# Mutating a minibinder against a condensin subunit

The target was the condensin complex subunit 1 C-terminal domain-containing protein from Mesangiospermae.

Target sequence: MLFLIVFLGFLQDSEKSAVHAIMGMLSSSIKAWHCAAAELIGRLIINPDNESFLVPVISQIYRRLVDLLSVPAFDAQAAAVSALYNVSEVNMDCRLKLASERWAVDRLLKIVKAPHPVSEVCRKAAVILESLVSEPQNRMHLLVHENNFAEILTSEG

Starting binder sequence: RRERRRLFELAREVARPMRALARRFGREGGEDAREVYKAAERVLDLAEDFIEEYEEEEEEDDD

All structures, and all judgments of whether a mutation strengthened, weakened or preserved binding, were computed rather than measured.

1. Mutating leucine 10 to asparagine, alanine 11 to lysine, methionine 18 to leucine and aspartate 32 to asparagine in the binder was expected to lower affinity sharply. In the template (the best design so far, here the starting binder), Leu10 and Ala11 lay against target Trp33, Met18 touched target Ala18, Ile22 and Leu40, and Asp32 had no consistent partner. The mutant could not be placed reliably on the target. Polar side chains beside the tryptophan were a plausible cause, although no mutation was tested alone.

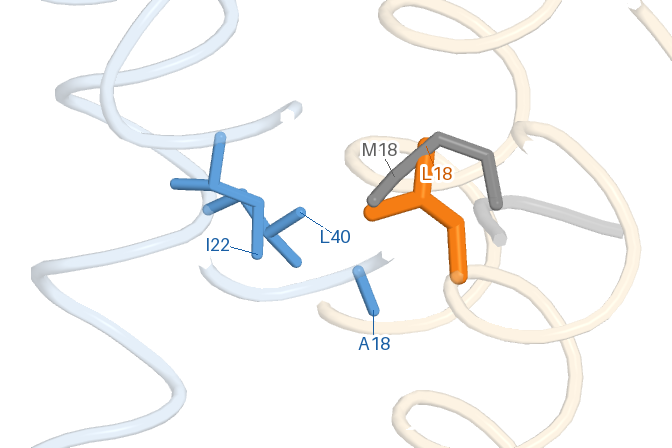
Methionine 18 to leucine near target Ala18, Ile22 and Leu40, with the old side chain gray, the new one orange and target residues blue. Only one of the repeated predictions is pictured each time, with dashes for its possible hydrogen bonds; the text follows the consensus of the predictions, so the two can differ.

2. For leucine 46 to phenylalanine, predicted binding was much lower. Leu46, on the binder's second helix, had rested against target Ala32 and Trp33, and this single mutation left no dependable model of the complex. Both side chains are hydrophobic, so the difficulty was probably shape: a rigid ring may not fit where leucine did.

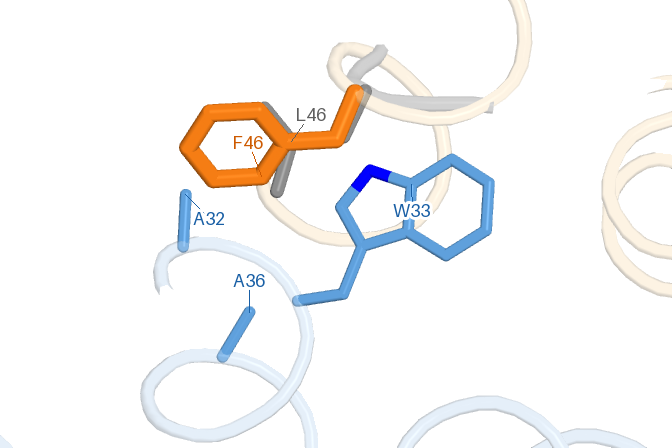
Leucine 46 to phenylalanine beside target Ala32, Trp33 and Ala36.

3. Modeling suggested that, upon mutation of proline 17 to alanine, the binder gained affinity. Alanine kept the contact with target Ala18, and binder Glu13, one turn away, acquired a hydrogen bond to target His20. Proline cannot donate a backbone hydrogen bond, so its removal may have let the first helix settle into a more regular shape. This design became the template.

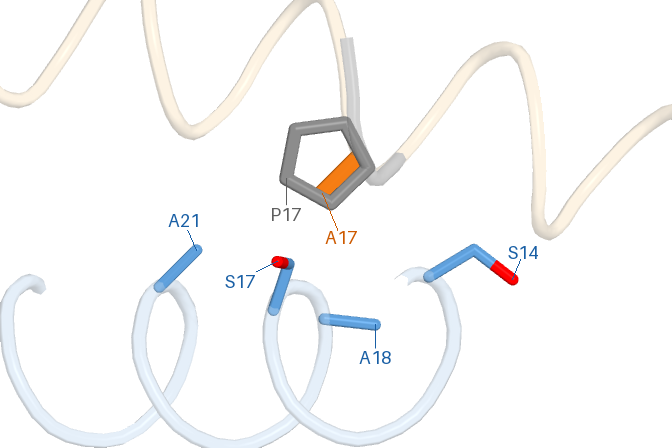
Proline 17 to alanine near target Ser14, Ser17, Ala18 and Ala21.

4. Changing leucine 10 to methionine, glutamate 13 to threonine, glutamate 35 to serine and valine 36 to phenylalanine was expected to reduce affinity greatly. Binder Leu10 had touched target Gly24 and Trp33, while binder Glu35 and Val36 met target Arg43, the glutamate through a salt bridge. No trustworthy binding mode emerged. Serine could not replace that charge, and threonine was perhaps too short to reach target His20, but the individual effects were not separable.

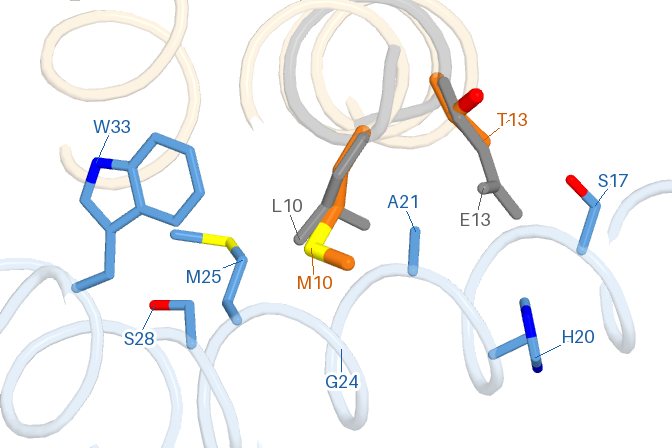
Leucine 10 to methionine and glutamate 13 to threonine, with target residues including His20, Ala21, Gly24 and Trp33.

5. For valine 14 to isoleucine, phenylalanine 25 to tyrosine, aspartate 49 to glutamate and glutamate 59 to alanine, computed binding was higher. Binder Ile14, one carbon larger than valine, kept target Ala21 and Met25 and also reached Trp33. Binder Phe25 had lacked a stable partner, whereas tyrosine, with its added hydroxyl, hydrogen-bonded to target Asn47 and Asn50. Elsewhere, binder Leu46 gained contact with target Ala32, and binder Met18 lost target Ala18 and Ile22. Binder positions 49 and 59 stayed out of the interface, making 14 and 25 the likelier contributors, though neither was isolated. All four mutations entered the template.

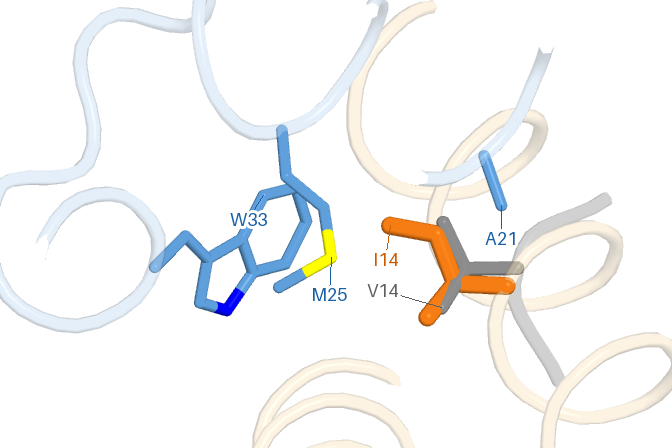
Valine 14 to isoleucine beside target Ala21, Met25 and Trp33.

6. Modeling suggested that, upon mutation of arginine 12 to glutamine, the binder retained its affinity. Neither side chain engaged the target consistently, so the charge at this site on the first helix appeared dispensable. The template was kept.

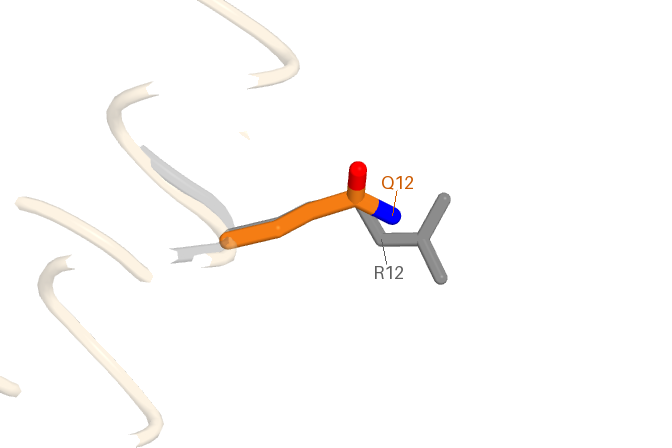
Arginine 12 to glutamine, with no target residue close enough to draw.

7. Mutating glutamate 3 to methionine was expected to lower affinity markedly. Glu3, near the start of the binder, had only grazed target Ser29, and methionine found no lasting contact. So small a difference at the interface did not explain so large a loss.

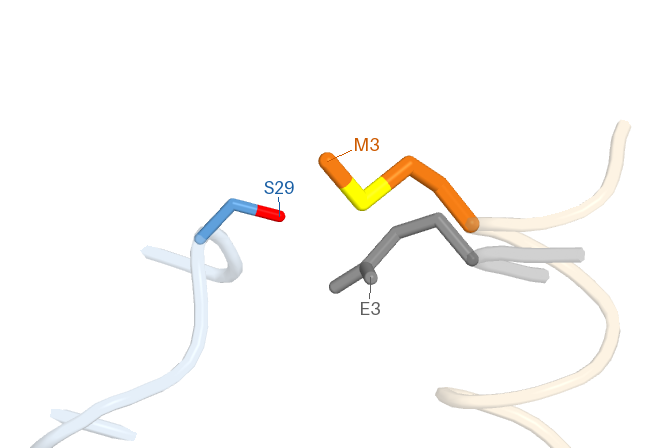
Glutamate 3 to methionine near target Ser29.

8. For leucine 10 to serine, glutamate 35 to aspartate, arginine 42 to phenylalanine and phenylalanine 50 to histidine, predicted binding was far lower. In the template, Leu10 and Phe50 both leaned on target Trp33, while binder Glu35 and Arg42 formed salt bridges with target Arg43 and Glu39, respectively. The mutant's position on the target was uncertain. It had more polar residues where the tryptophan had been covered, a shorter acid and no charge at position 42, any of which could have mattered.

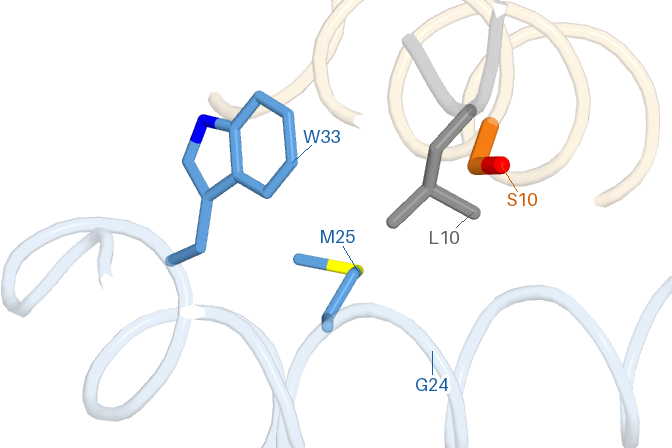
Leucine 10 to serine, overlaid on the template's pose, with target Gly24, Met25 and Trp33.

9. Modeling suggested that, upon mutation of glutamate 3 to isoleucine, leucine 10 to isoleucine, arginine 24 to lysine and alanine 39 to glycine, the binder lost much of its affinity. No reliable complex was obtained. Binder Glu3 and Arg24 had been marginal to the interface, whereas Leu10 met target Gly24 and Trp33, and binder Ala39 met target Leu40. Glycine removes a packing methyl group and loosens helices, and isoleucine branches closer to the backbone than leucine. Either may have hurt, as may replacing Glu3, given design 7.

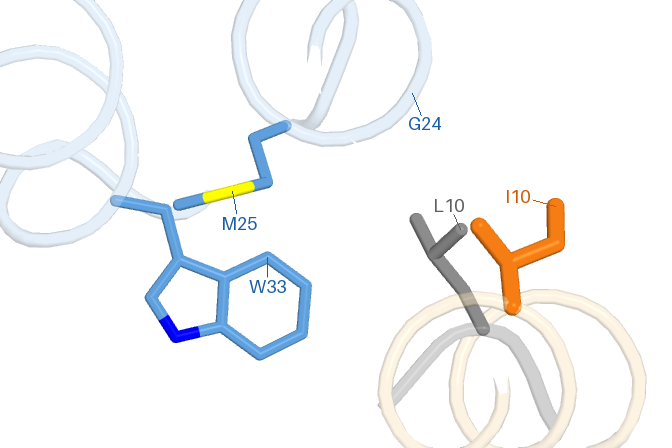
Leucine 10 to isoleucine, superimposed on the template's pose, with target Gly24, Met25 and Trp33.

10. Changing glutamate 3 to alanine, glutamate 13 to glutamine, alanine 39 to threonine and phenylalanine 50 to isoleucine was expected to weaken binding severely. Besides Glu3, these mutations altered the binder's partners for target His20, Leu40, Ile30 and Trp33, and the mutant adopted no credible binding mode. Threonine may have crowded target Leu40, and isoleucine may have covered target Ile30 and Trp33 less well than the ring had.

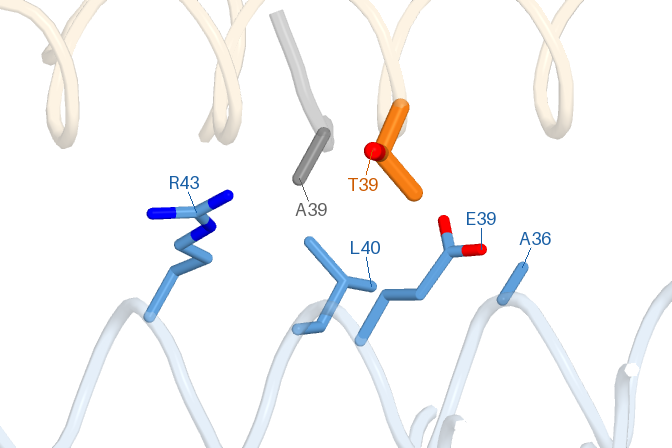
Alanine 39 to threonine near target Ala36, Glu39, Leu40 and Arg43.

11. For leucine 44 to alanine in the binder, computed binding was much lower. Neither residue made steady contact with the target, so the interface offered no explanation. The leucine may instead have supported the packing of this template's own helices.

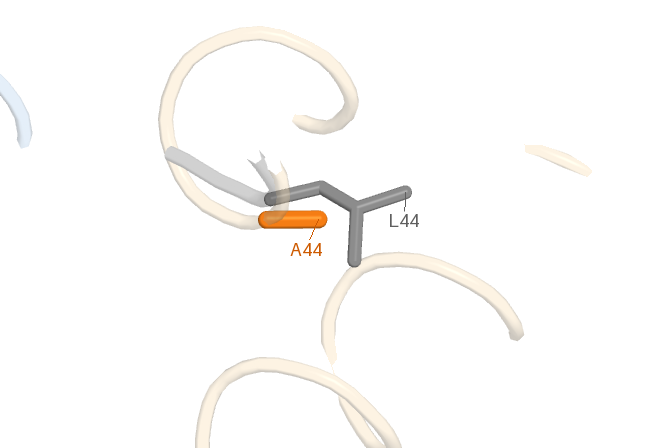
Binder leucine 44 to alanine, with no target residue within drawing range.

12. Modeling suggested that, upon mutation of arginine 2 to glutamate, aspartate 32 to tyrosine, tyrosine 37 to lysine and valine 43 to alanine, the binder gained affinity. Binder Asp32 had touched only target Ile46. The longer tyrosine lay against target Arg43, Ile46 and Asn47 and hydrogen-bonded to the target backbone at Arg43 and Leu44. Binder Ala43 kept target Met25 but gave up Ala36, and binder positions 2 and 37 remained outside the interface. Binder Ile14 and Val36 also lost target Ala21 and Leu44, respectively. The tyrosine's new contacts plausibly outweighed these losses, although it was never tested alone. All four mutations were carried into the template.

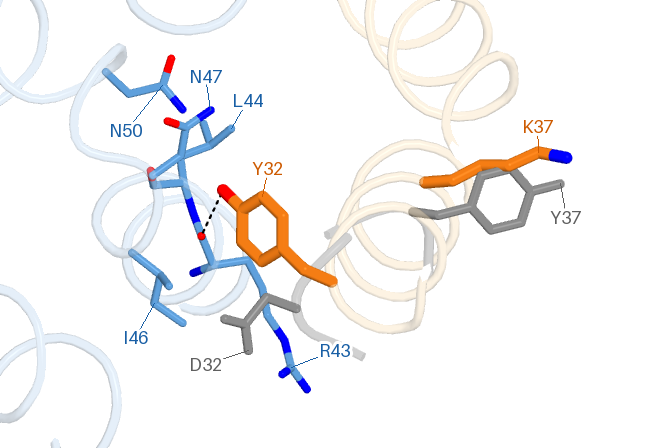
Aspartate 32 to tyrosine and tyrosine 37 to lysine, with target Arg43, Leu44, Ile46, Asn47 and Asn50.

13. Mutating aspartate 61 to glutamate was expected to leave affinity essentially intact. The exchange preserved the charge near the binder's C terminus, where neither residue engaged the target. Binder Arg42 came close to the like-charged target Arg43 without evident cost. The mutation was not adopted.

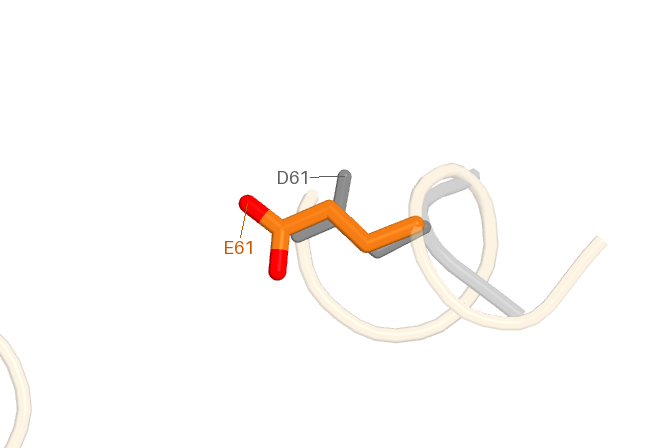
Aspartate 61 to glutamate, with no target residue near enough to show.

14. For binder leucine 44 to alanine, now in the newer template, predicted binding was steady. The position again had no regular target partner. Elsewhere, binder Ile14 regained target Ala21, binder Met18 lost target Leu40, and binder Arg42 approached target Arg43. These shifts did not explain the contrast with design 11, which suggested that the need for leucine depended on the surrounding sequence, perhaps on neighboring position 43. The template kept Leu44.

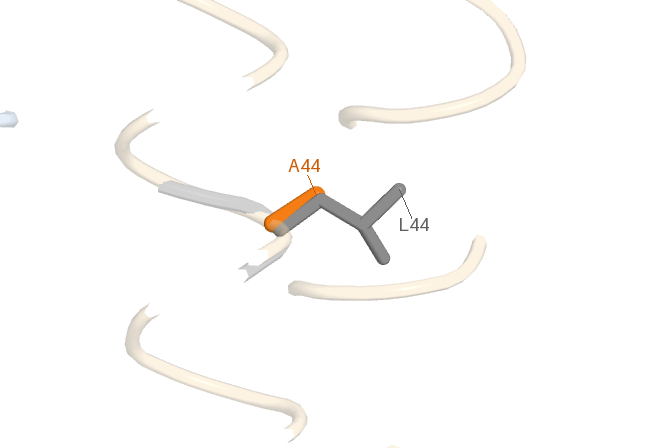
Binder leucine 44 to alanine, with no target residue close enough to appear.

15. Modeling suggested that, when arginine 12 to glutamine was repeated in this template, the binder retained its affinity. As in design 6, neither side chain took part in the interface, and the template was unchanged.

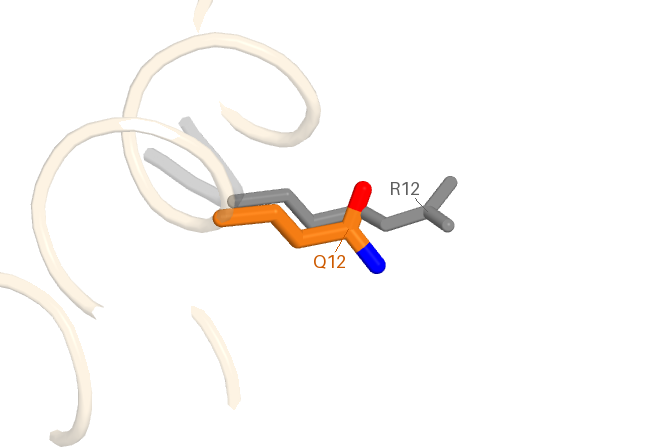
Arginine 12 to glutamine, with no target residue in drawing range.

16. Mutating alanine 17 to proline, tyrosine 25 to alanine, alanine 43 to phenylalanine and leucine 46 to phenylalanine was expected to lower affinity drastically. The complex could not be modeled with confidence. Proline returned where alanine had touched target Ser17, and the side chain that bonded to target Asn47 and Asn50 was removed. Bulky rings also replaced the residues facing target Met25, Ala32 and Trp33. Phenylalanine at binder position 46 had been damaging alone in design 2 and might have sufficed here.

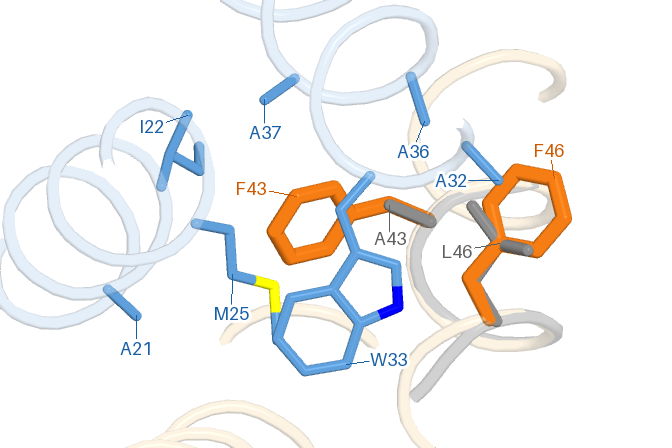
Alanine 43 to phenylalanine and leucine 46 to phenylalanine, with target residues including Met25, Ala32, Trp33 and Ala36.

17. For methionine 18 to tyrosine, predicted binding was lower. Binder Met18 had touched target Ala18 and Leu40. Tyrosine lost the former, kept the latter, reached target Ala21, Ile22 and Met25, and hydrogen-bonded to the backbone of target Ile22. Binder Ile14 also regained target Ala21. The added contacts did not account for the decline; possibly a rigid, polar-tipped ring suited this hydrophobic site less well than flexible methionine.

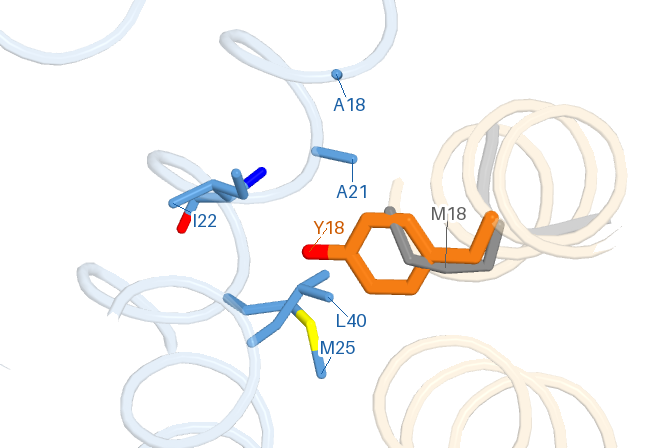
Methionine 18 to tyrosine among target Ala18, Ala21, Ile22, Met25 and Leu40.

Design 12 was the best overall, combining the mutations of designs 3, 5 and 12. Its interface was modeled with confidence, and it was predicted to bind far better than the starting binder.

Final binder sequence: REERRRLFELAREIARAMRALARRYGREGGEYAREVKKAAERALDLAEEFIEEYEEEEAEDDD

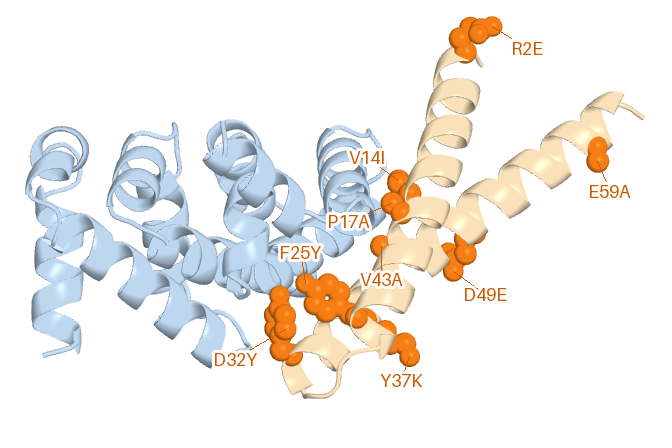
The final complex, with the target pale blue, the binder pale orange and side chains that differ from the start as orange spheres.

The predictions favored a binder that covered target Trp33 and nearby Met25 and Ile30 with hydrophobic side chains, supplied by Leu7, Leu10, Ala11, Ile14, Ala43, Leu46 and Phe50. Flexible Met18 and small Ala39 in the binder met target Leu40, and alanine was preferred to proline at binder position 17. Binder Tyr25 and Tyr32, each introduced alongside other mutations, combined packing with hydrogen bonds along the target stretch from Arg43 to Asn50. Binder Glu13, Glu35 and Arg42 provided polar partners for target His20, Arg43 and Glu39, respectively. The predictions disfavored tyrosine at binder position 18, phenylalanine at 46 and every design that replaced Glu3. Designs that changed binder Leu10, Glu35, Ala39 or Phe50 also fared poorly, though always with several mutations at once.